Researcher: What surface of the target does this nanobody cover?

Modeller: It lies along a strand of a bacterial BrnT family toxin and reaches the neighbouring loops and the C-terminal tail. Every structure and outcome here is computed, not measured.

Researcher: The target is: MSAFEYDEAKSQANLEKHGISFSDAQAIWADPDALEVQARSEDEPRFLVIGMIGQKHWSAVVTYRGTITRLISVRRSRKSEVYLYES

The starting binder is: QVQLVESGGGLVQPGGSLRLSCAASRSSISRYIIGWYRQAPGKERESVASHFRRGRTNYADSVKGRFTISRDNAKNTVYLQMNSLKPEDTAVYYCTTLLLDYGPGSWGQGTQVTVSS

Predicted structure:
Amino acid sequence: MSAFEYDEAKSQANLEKHGISFSDAQAIWADPDALEVQARSEDEPRFLVIGMIGQKHWSAVVTYRGTITRLISVRRSRKSEVYLYES
Amino acid sequence: QVQLVESGGGLVQPGGSLRLSCAASRSSISRYIIGWYRQAPGKERESVASHFRRGRTNYADSVKGRFTISRDNAKNTVYLQMNSLKPEDTAVYYCTTLLLDYGPGSWGQGTQVTVSS
């Protein structure tokens, strides 16, 4: 079972901007078909996790700190990301 | 967070064959698009082959017809079968998940393939 961490103020801002809190976004990891790809980063490595909650595809930017997954941002998946998820 | 470890490299003569393995732990390869990349001394890292989760594959033109990427989910392993090897294939070979952007990724140690007489 993975543990998550995140900045609560950023989670609230994400809810206001993108319609999902980081708490609710953790449901992406319940998708057995979730896809993880490495994303561009200048400092620590970042990853894009693409998964479905209900009928919607969501993309979460995360970084890893040991066994803990840190949520950075979450938004609806772009068409190109849905394509990768379905490939 | 997945860990990938490459193995199977070595010294072979031109025309020879090698099979590289990319063994995964801590997660299932079924969650990832897996690619093989290579870097020769003094050259930029280049994509060699990719295997998508539903079976689609891509190959660099320089290896097409000679290399075959395959996936065995039960063994949590991706393979690169390299046939008809040429000196130009000499490089360190890395397996990793798909890089979404062109920025630098975090790579393992790789496995050295040397093709020489």

Numbering runs sequentially along each chain, with no antibody scheme. For the first step, would the binder edit Arg54Ser be worth keeping?

Modeller: Yes, predicted binding improves, so this becomes the working design. In CDR2, arginine rests against target Glu86 and Ser87. Serine gives up that packing but keeps the backbone pairing with Ser87 and adds a hydrogen bond to its backbone. Elsewhere, the binder gains hydrogen bonds to target Gln38 and Ser87 and loses its salt bridge to Arg40.

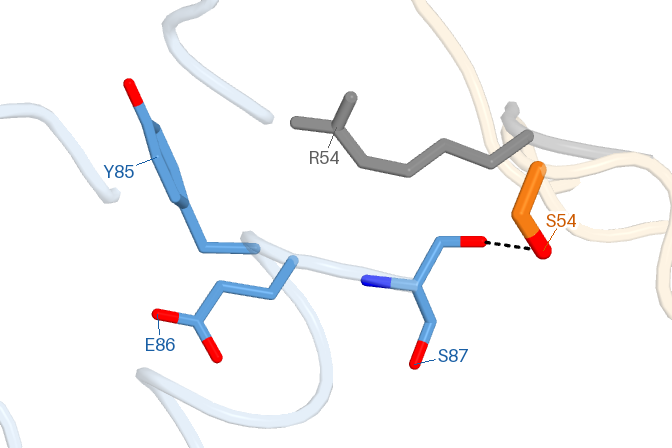
Arg54Ser is shown with the old side chain gray, the new one orange, and target Tyr85, Glu86 and Ser87 blue. In every panel, a dashed line is a polar contact in that particular model; a bond that most other predictions lack is treated as absent in the text.

Researcher: Does Arg31Phe + Tyr32Phe bind more tightly than the working design?

Modeller: Yes, it is predicted to, and both edits carry forward. These CDR1 positions only graze the target beforehand. Now Phe31 pairs its backbone with target Glu36, Phe32 leans on that residue, and binder Arg53 bonds to the backbone of target Ala34. The loop seems better seated, though neither edit can take sole credit.

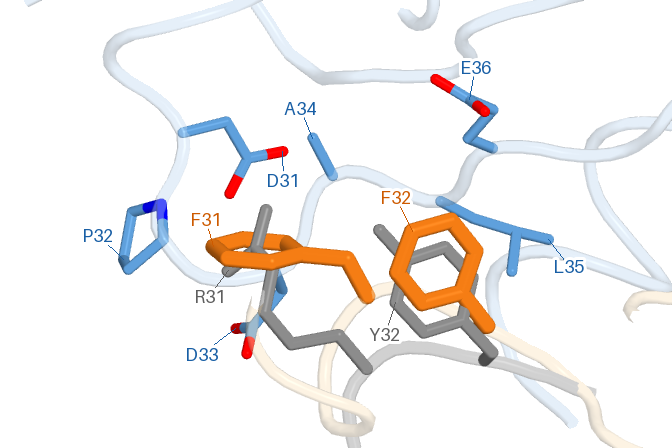
Arg31Phe + Tyr32Phe is shown beside target Asp31 through Glu36.

Researcher: Would binding suffer with Leu100Phe + Asp101Met?

Modeller: Yes, predicted binding suffers greatly. In CDR3, Leu100 contacts target Val37 and pairs with the Gln38 backbone, while binder Asp101 lies against target Arg40. The variant cannot be placed reliably, so crowding by the ring and loss of a complementary charge are only possible explanations.

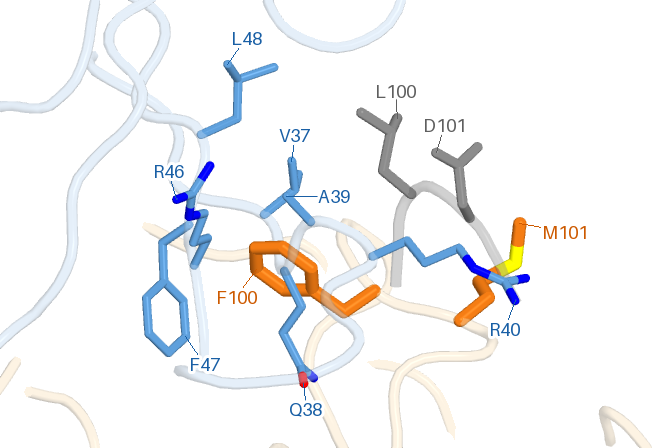
Leu100Phe + Asp101Met is laid onto the earlier pose near target Val37, Gln38, Arg40 and Leu48.

Researcher: Would Phe31Arg + Leu99Gly + Gly105Glu be worth adopting?

Modeller: Not especially; modelled binding barely changes, and the working design stays. Arg31 adds a salt bridge to target Glu36. In CDR3, Gly99 loses leucine's contact with target Gln38, while Glu105 meets target Val37 and Gln38. Binder Tyr102 gains packing, but Thr96 and Thr97 lose hydrogen bonds, so gains and losses may cancel.

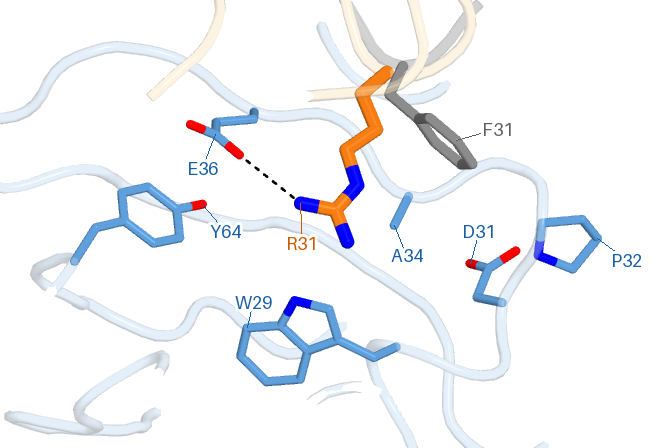
Phe31Arg is shown near target Trp29, Glu36 and Tyr64.

Researcher: Does Phe52Leu + Leu100Gly give tighter binding?

Modeller: No, predicted binding is far weaker. Phe52 in CDR2 normally touches target Ser87, and Leu100 touches target Val37. No dependable pose emerges for the variant. Glycine removes a hydrophobic side chain and may loosen CDR3, but the effects of the two edits cannot be separated.

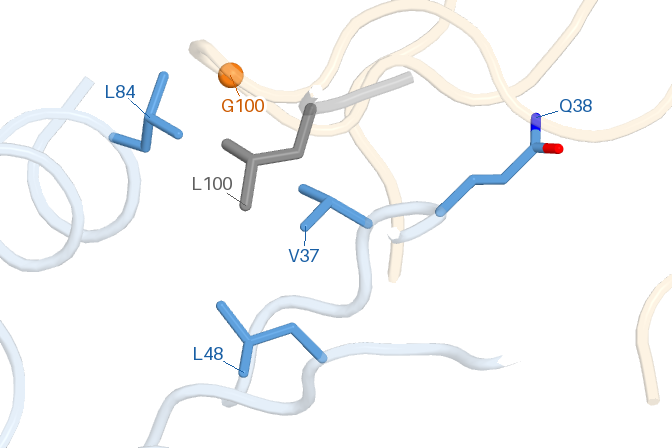
Leu100Gly is laid onto the earlier pose beside target Val37, Gln38, Leu48 and Leu84.

Researcher: Would Phe31Arg + Ser54Arg + Leu99Ala hurt binding?

Modeller: No, predicted binding actually improves greatly, and all three edits enter the working design. Arg31 forms a salt bridge with target Glu36, and Arg54 lies along target Glu86 and Ser87, bonding to their backbone. Ala99 keeps contact with target Gln38 using less bulk, and binder Tyr102 reaches target Leu84, although Thr96 and Thr97 of the binder lose their bonds to Gln38. Both arginines restore starting residues. Since serine was favored earlier at position 54, arginine there may depend on its neighbours or simply be carried along.

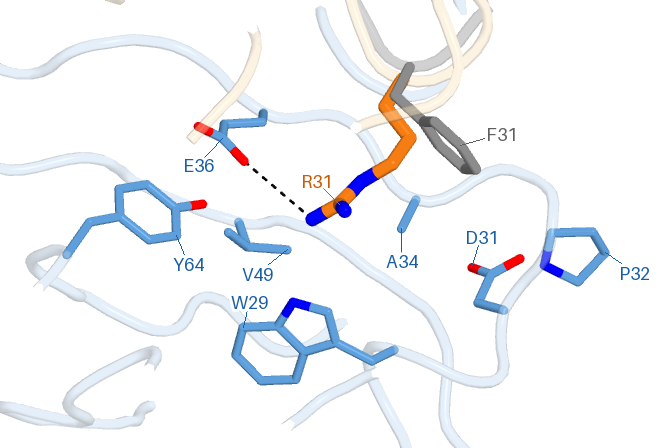
Phe31Arg is shown among target Trp29, Glu36, Val49 and Tyr64.

Researcher: Is Phe32Met + Asp101Tyr + Ser106His worth keeping?

Modeller: No, computed binding declines sharply. Met32 hardly reaches target Glu36, and His106 in CDR3 loses serine's hydrogen bond to target Gln38. Tyr101 trades the salt bridge with target Arg40 for hydrogen bonds to Arg78 and Glu81. Binder Arg54 also exchanges bonds to the target's tail for a salt bridge with Asp33. The new contacts apparently fail to compensate.

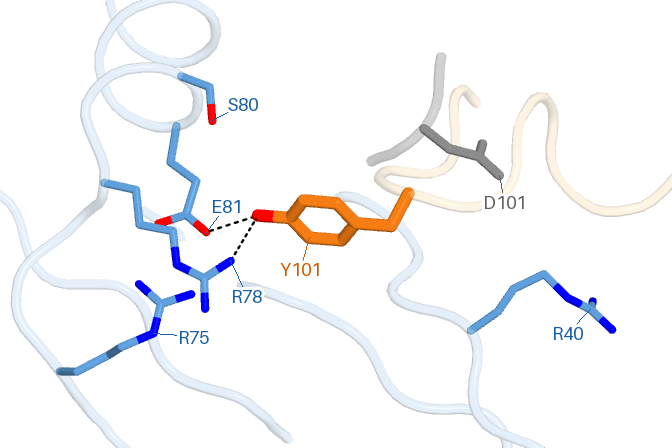
Asp101Tyr is shown with target Arg40, Arg78 and Glu81.

Researcher: Does Phe32Tyr + Asn58Glu + Ala99Val bind more tightly?

Modeller: No, it is expected to bind far more weakly. Tyr32 slips away from target Glu36, Val99 still meets target Gln38, and position 58 in CDR2 has no lasting contact either way. Binder Arg31 and Arg53 lose bonds to the backbone of target Glu36 and Ala34, and binder Leu100 leaves target Leu48. That suggests poorer seating, despite some new hydrogen bonds.

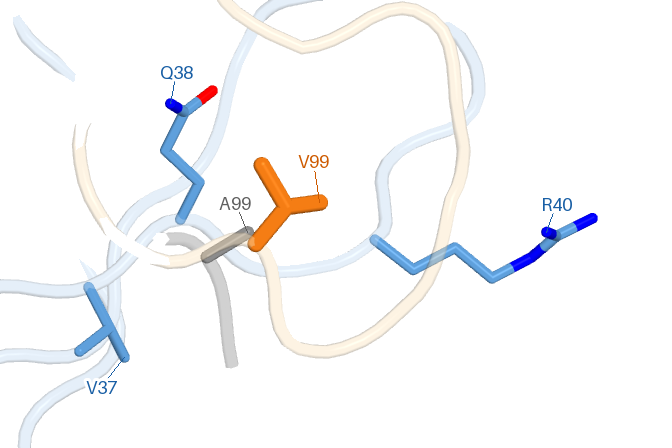
Ala99Val is shown beside target Val37, Gln38 and Arg40.

Researcher: Would binding suffer with Gly55Leu + Leu98Ile + Gly103Thr?

Modeller: Yes, predicted binding suffers. Position 55 in CDR2 skims target Ser87 before and after, and position 98 in CDR3 stays marginal. Thr103 loses glycine's faint contact with target Arg40. These small changes do not explain the decline.

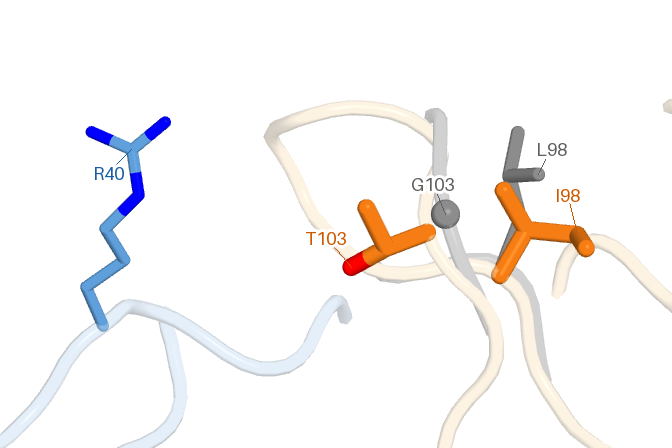
Leu98Ile + Gly103Thr is shown with target Arg40.

Researcher: Would Phe32Val + Phe52Leu + Leu100His be worth adopting?

Modeller: No, modelled binding falls steeply. Val32 loses the ring's packing against target Glu36, while Leu52 still meets target Ser87. His100 stays against target Val37 but loses Leu48 and the backbone pairing with Gln38. A polar ring plausibly suits that hydrophobic patch less well than leucine.

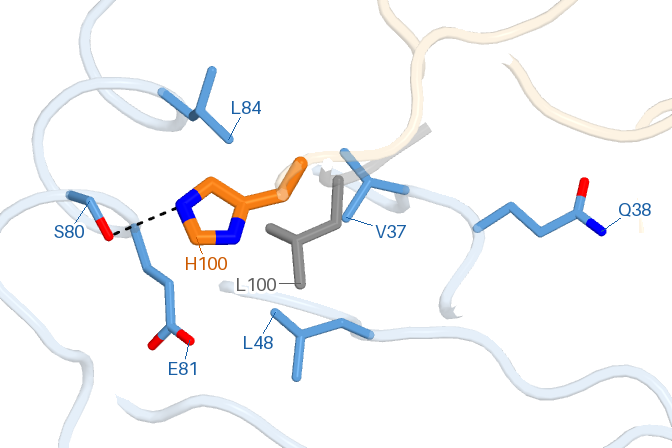
Leu100His is shown among target Val37, Gln38, Leu48 and Leu84.

Researcher: Does Arg56Tyr tighten binding?

Modeller: No, predicted binding is essentially unchanged, so arginine stays. This CDR2 residue hydrogen-bonds to target Tyr83, whereas its replacement finds no stable partner. That bond appears dispensable.

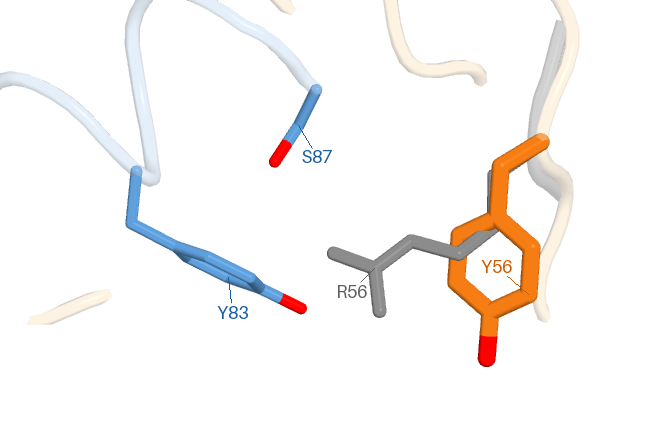
Arg56Tyr is shown near target Tyr83 and Ser87.

Researcher: If Gly103Arg were made, would binding suffer?

Modeller: Yes, severely, in the prediction. Glycine in CDR3 just brushes target Arg40, and arginine makes no persistent contact. Binder Arg53 loses its bond to target Ala34, while binder Arg54 gains one to target Tyr85. The contacts hardly explain so large a drop. The loop may need glycine's backbone freedom, which would also fit the decline in the step containing Gly103Thr.

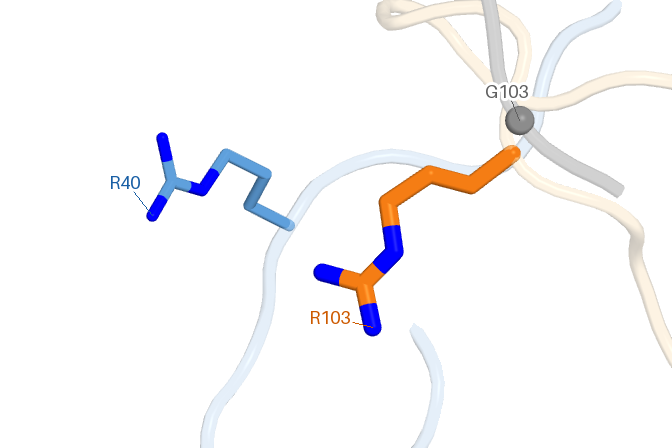
Gly103Arg is shown with target Arg40.

Researcher: Is Ile33Gln + Gly103Arg worth keeping?

Modeller: No, computed binding declines greatly. Gln33 in CDR1 touches target Leu35 as isoleucine does, but binder Arg53 again loses target Ala34, and binder Arg54 loses its backbone pairing with target Ser87. Gly103Arg is already very costly alone, so this says little about glutamine.

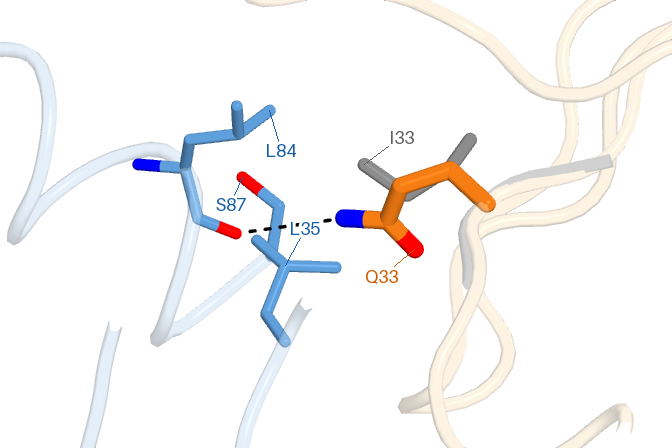
Ile33Gln is shown beside target Leu35, Leu84 and Ser87.

Researcher: Does Arg31Ile bind more tightly than the working design?

Modeller: No, predicted binding is weaker. Isoleucine keeps the backbone pairing with target Glu36 and rests against it, but cannot form the salt bridge. With only this residue edited, the result suggests that charge pairing is worth more here than nonpolar contact.

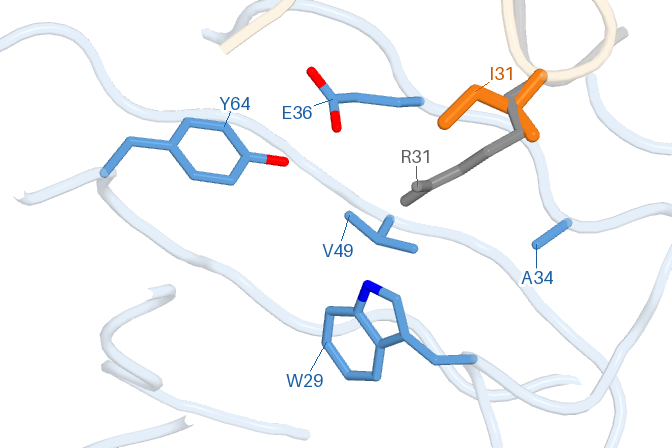
Arg31Ile is shown with target Trp29, Glu36, Val49 and Tyr64.

Researcher: Would Ile33Leu + Arg56Asp harm binding?

Modeller: Yes, modelled binding suffers. Leu33 keeps target Leu35 and adds Leu84, but Asp56 loses the bond to target Tyr83, and the binder's framework Gln1 leaves target Phe47. Losing the Tyr83 bond was tolerated before, so the new negative charge or leucine's different branching may be responsible.

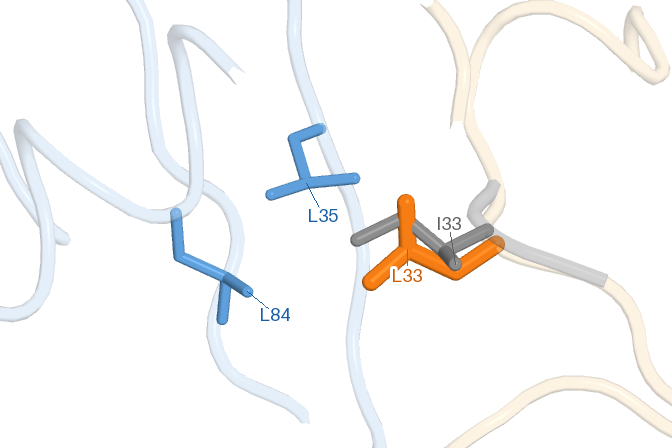
Ile33Leu is shown with target Leu35 and Leu84.

Researcher: Would Ala99Tyr + Asp101Tyr + Pro104Gly be worth adopting?

Modeller: No, predicted binding declines. Tyr99 extends its contact from target Gln38 to Ala39, but Tyr101 and Gly104 give up the salt bridge and backbone hydrogen bond to target Arg40. Binder Leu100 and Tyr102 also leave target Leu48 and Leu84. Renewed hydrogen bonds to Gln38 seem insufficient to offset this.

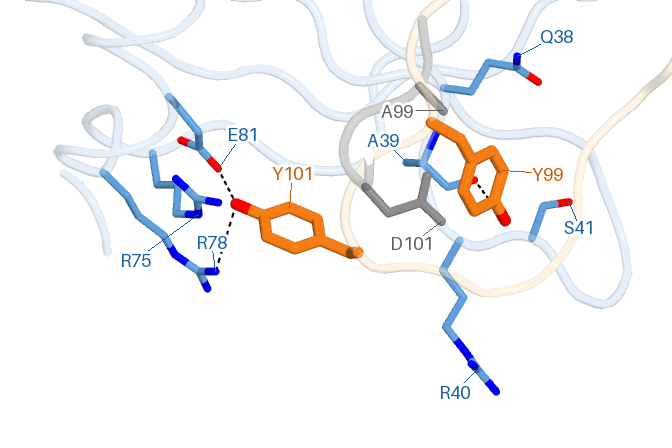
Ala99Tyr + Asp101Tyr is shown near target Gln38, Ala39, Arg40 and Arg78.

Researcher: Does Ser106Asp give tighter binding?

Modeller: No, computed binding is about the same, and serine stays. Aspartate loses the backbone hydrogen bond to target Gln38 and only grazes it, which suggests that this bond contributes little.

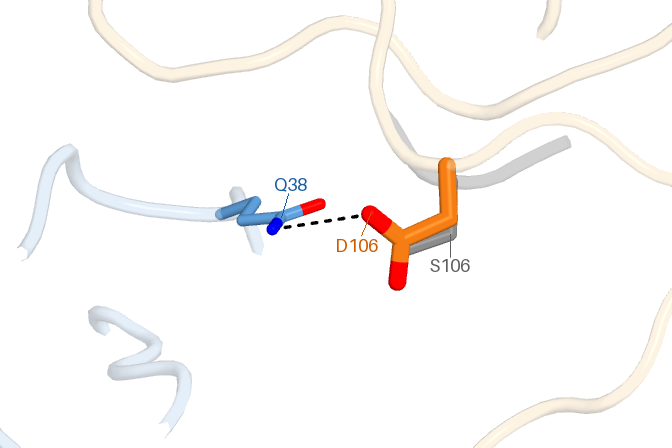
Ser106Asp is shown beside target Gln38.

Researcher: Which design is best overall?

Modeller: The working design from the sixth step, which differs from the start only by Tyr32Phe + Leu99Ala. It is predicted to bind far better than the start, with a confidently modelled interface.

Its sequence is: QVQLVESGGGLVQPGGSLRLSCAASRSSISRFIIGWYRQAPGKERESVASHFRRGRTNYADSVKGRFTISRDNAKNTVYLQMNSLKPEDTAVYYCTTLALDYGPGSWGQGTQVTVSS

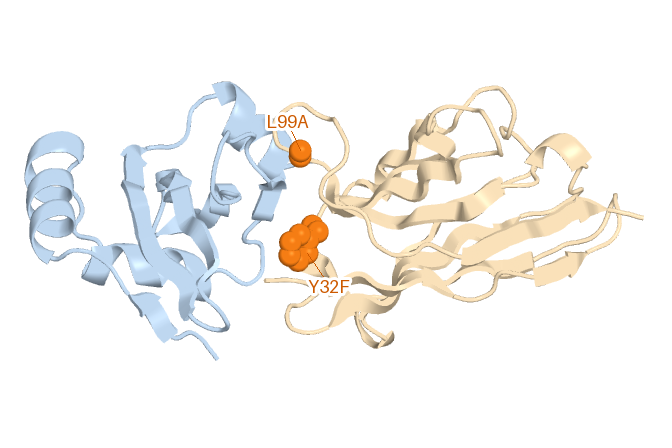
The final complex is shown with the target pale blue, the binder pale orange, and the side chains of Tyr32Phe + Leu99Ala as orange spheres.

Researcher: So what does this target want from a binder?

Modeller: The predictions favor backbone pairing along the target's strand, from binder position 31 to Glu36 and from binder position 100 to Gln38. Complementary charges flank that pairing, with binder Arg31 meeting target Glu36 and binder Asp101 meeting target Arg40.

They also favor a close nonpolar fit. The binder's Phe32 lies against target Glu36, its Ile33 against Leu35, and its Leu100 against Val37 and Leu48. A small alanine at binder position 99 may help CDR3 settle and bring its Tyr102 to target Leu84. In CDR2, Phe52, Arg53 and Arg54 hold the target's tail, with Arg53 also reaching the backbone of target Asp33 and Ala34. Most of these preferences are inferred from combined edits.

Binder positions 56 and 106 tolerate tyrosine and aspartate respectively, without predicted gain. The clearest things to avoid, each seen alone, are arginine in place of Gly103 and isoleucine in place of Arg31. Every combination that replaces the binder's Phe32, Leu100 or Asp101, or enlarges its Ala99, is also predicted to bind more weakly, even when it adds contacts elsewhere.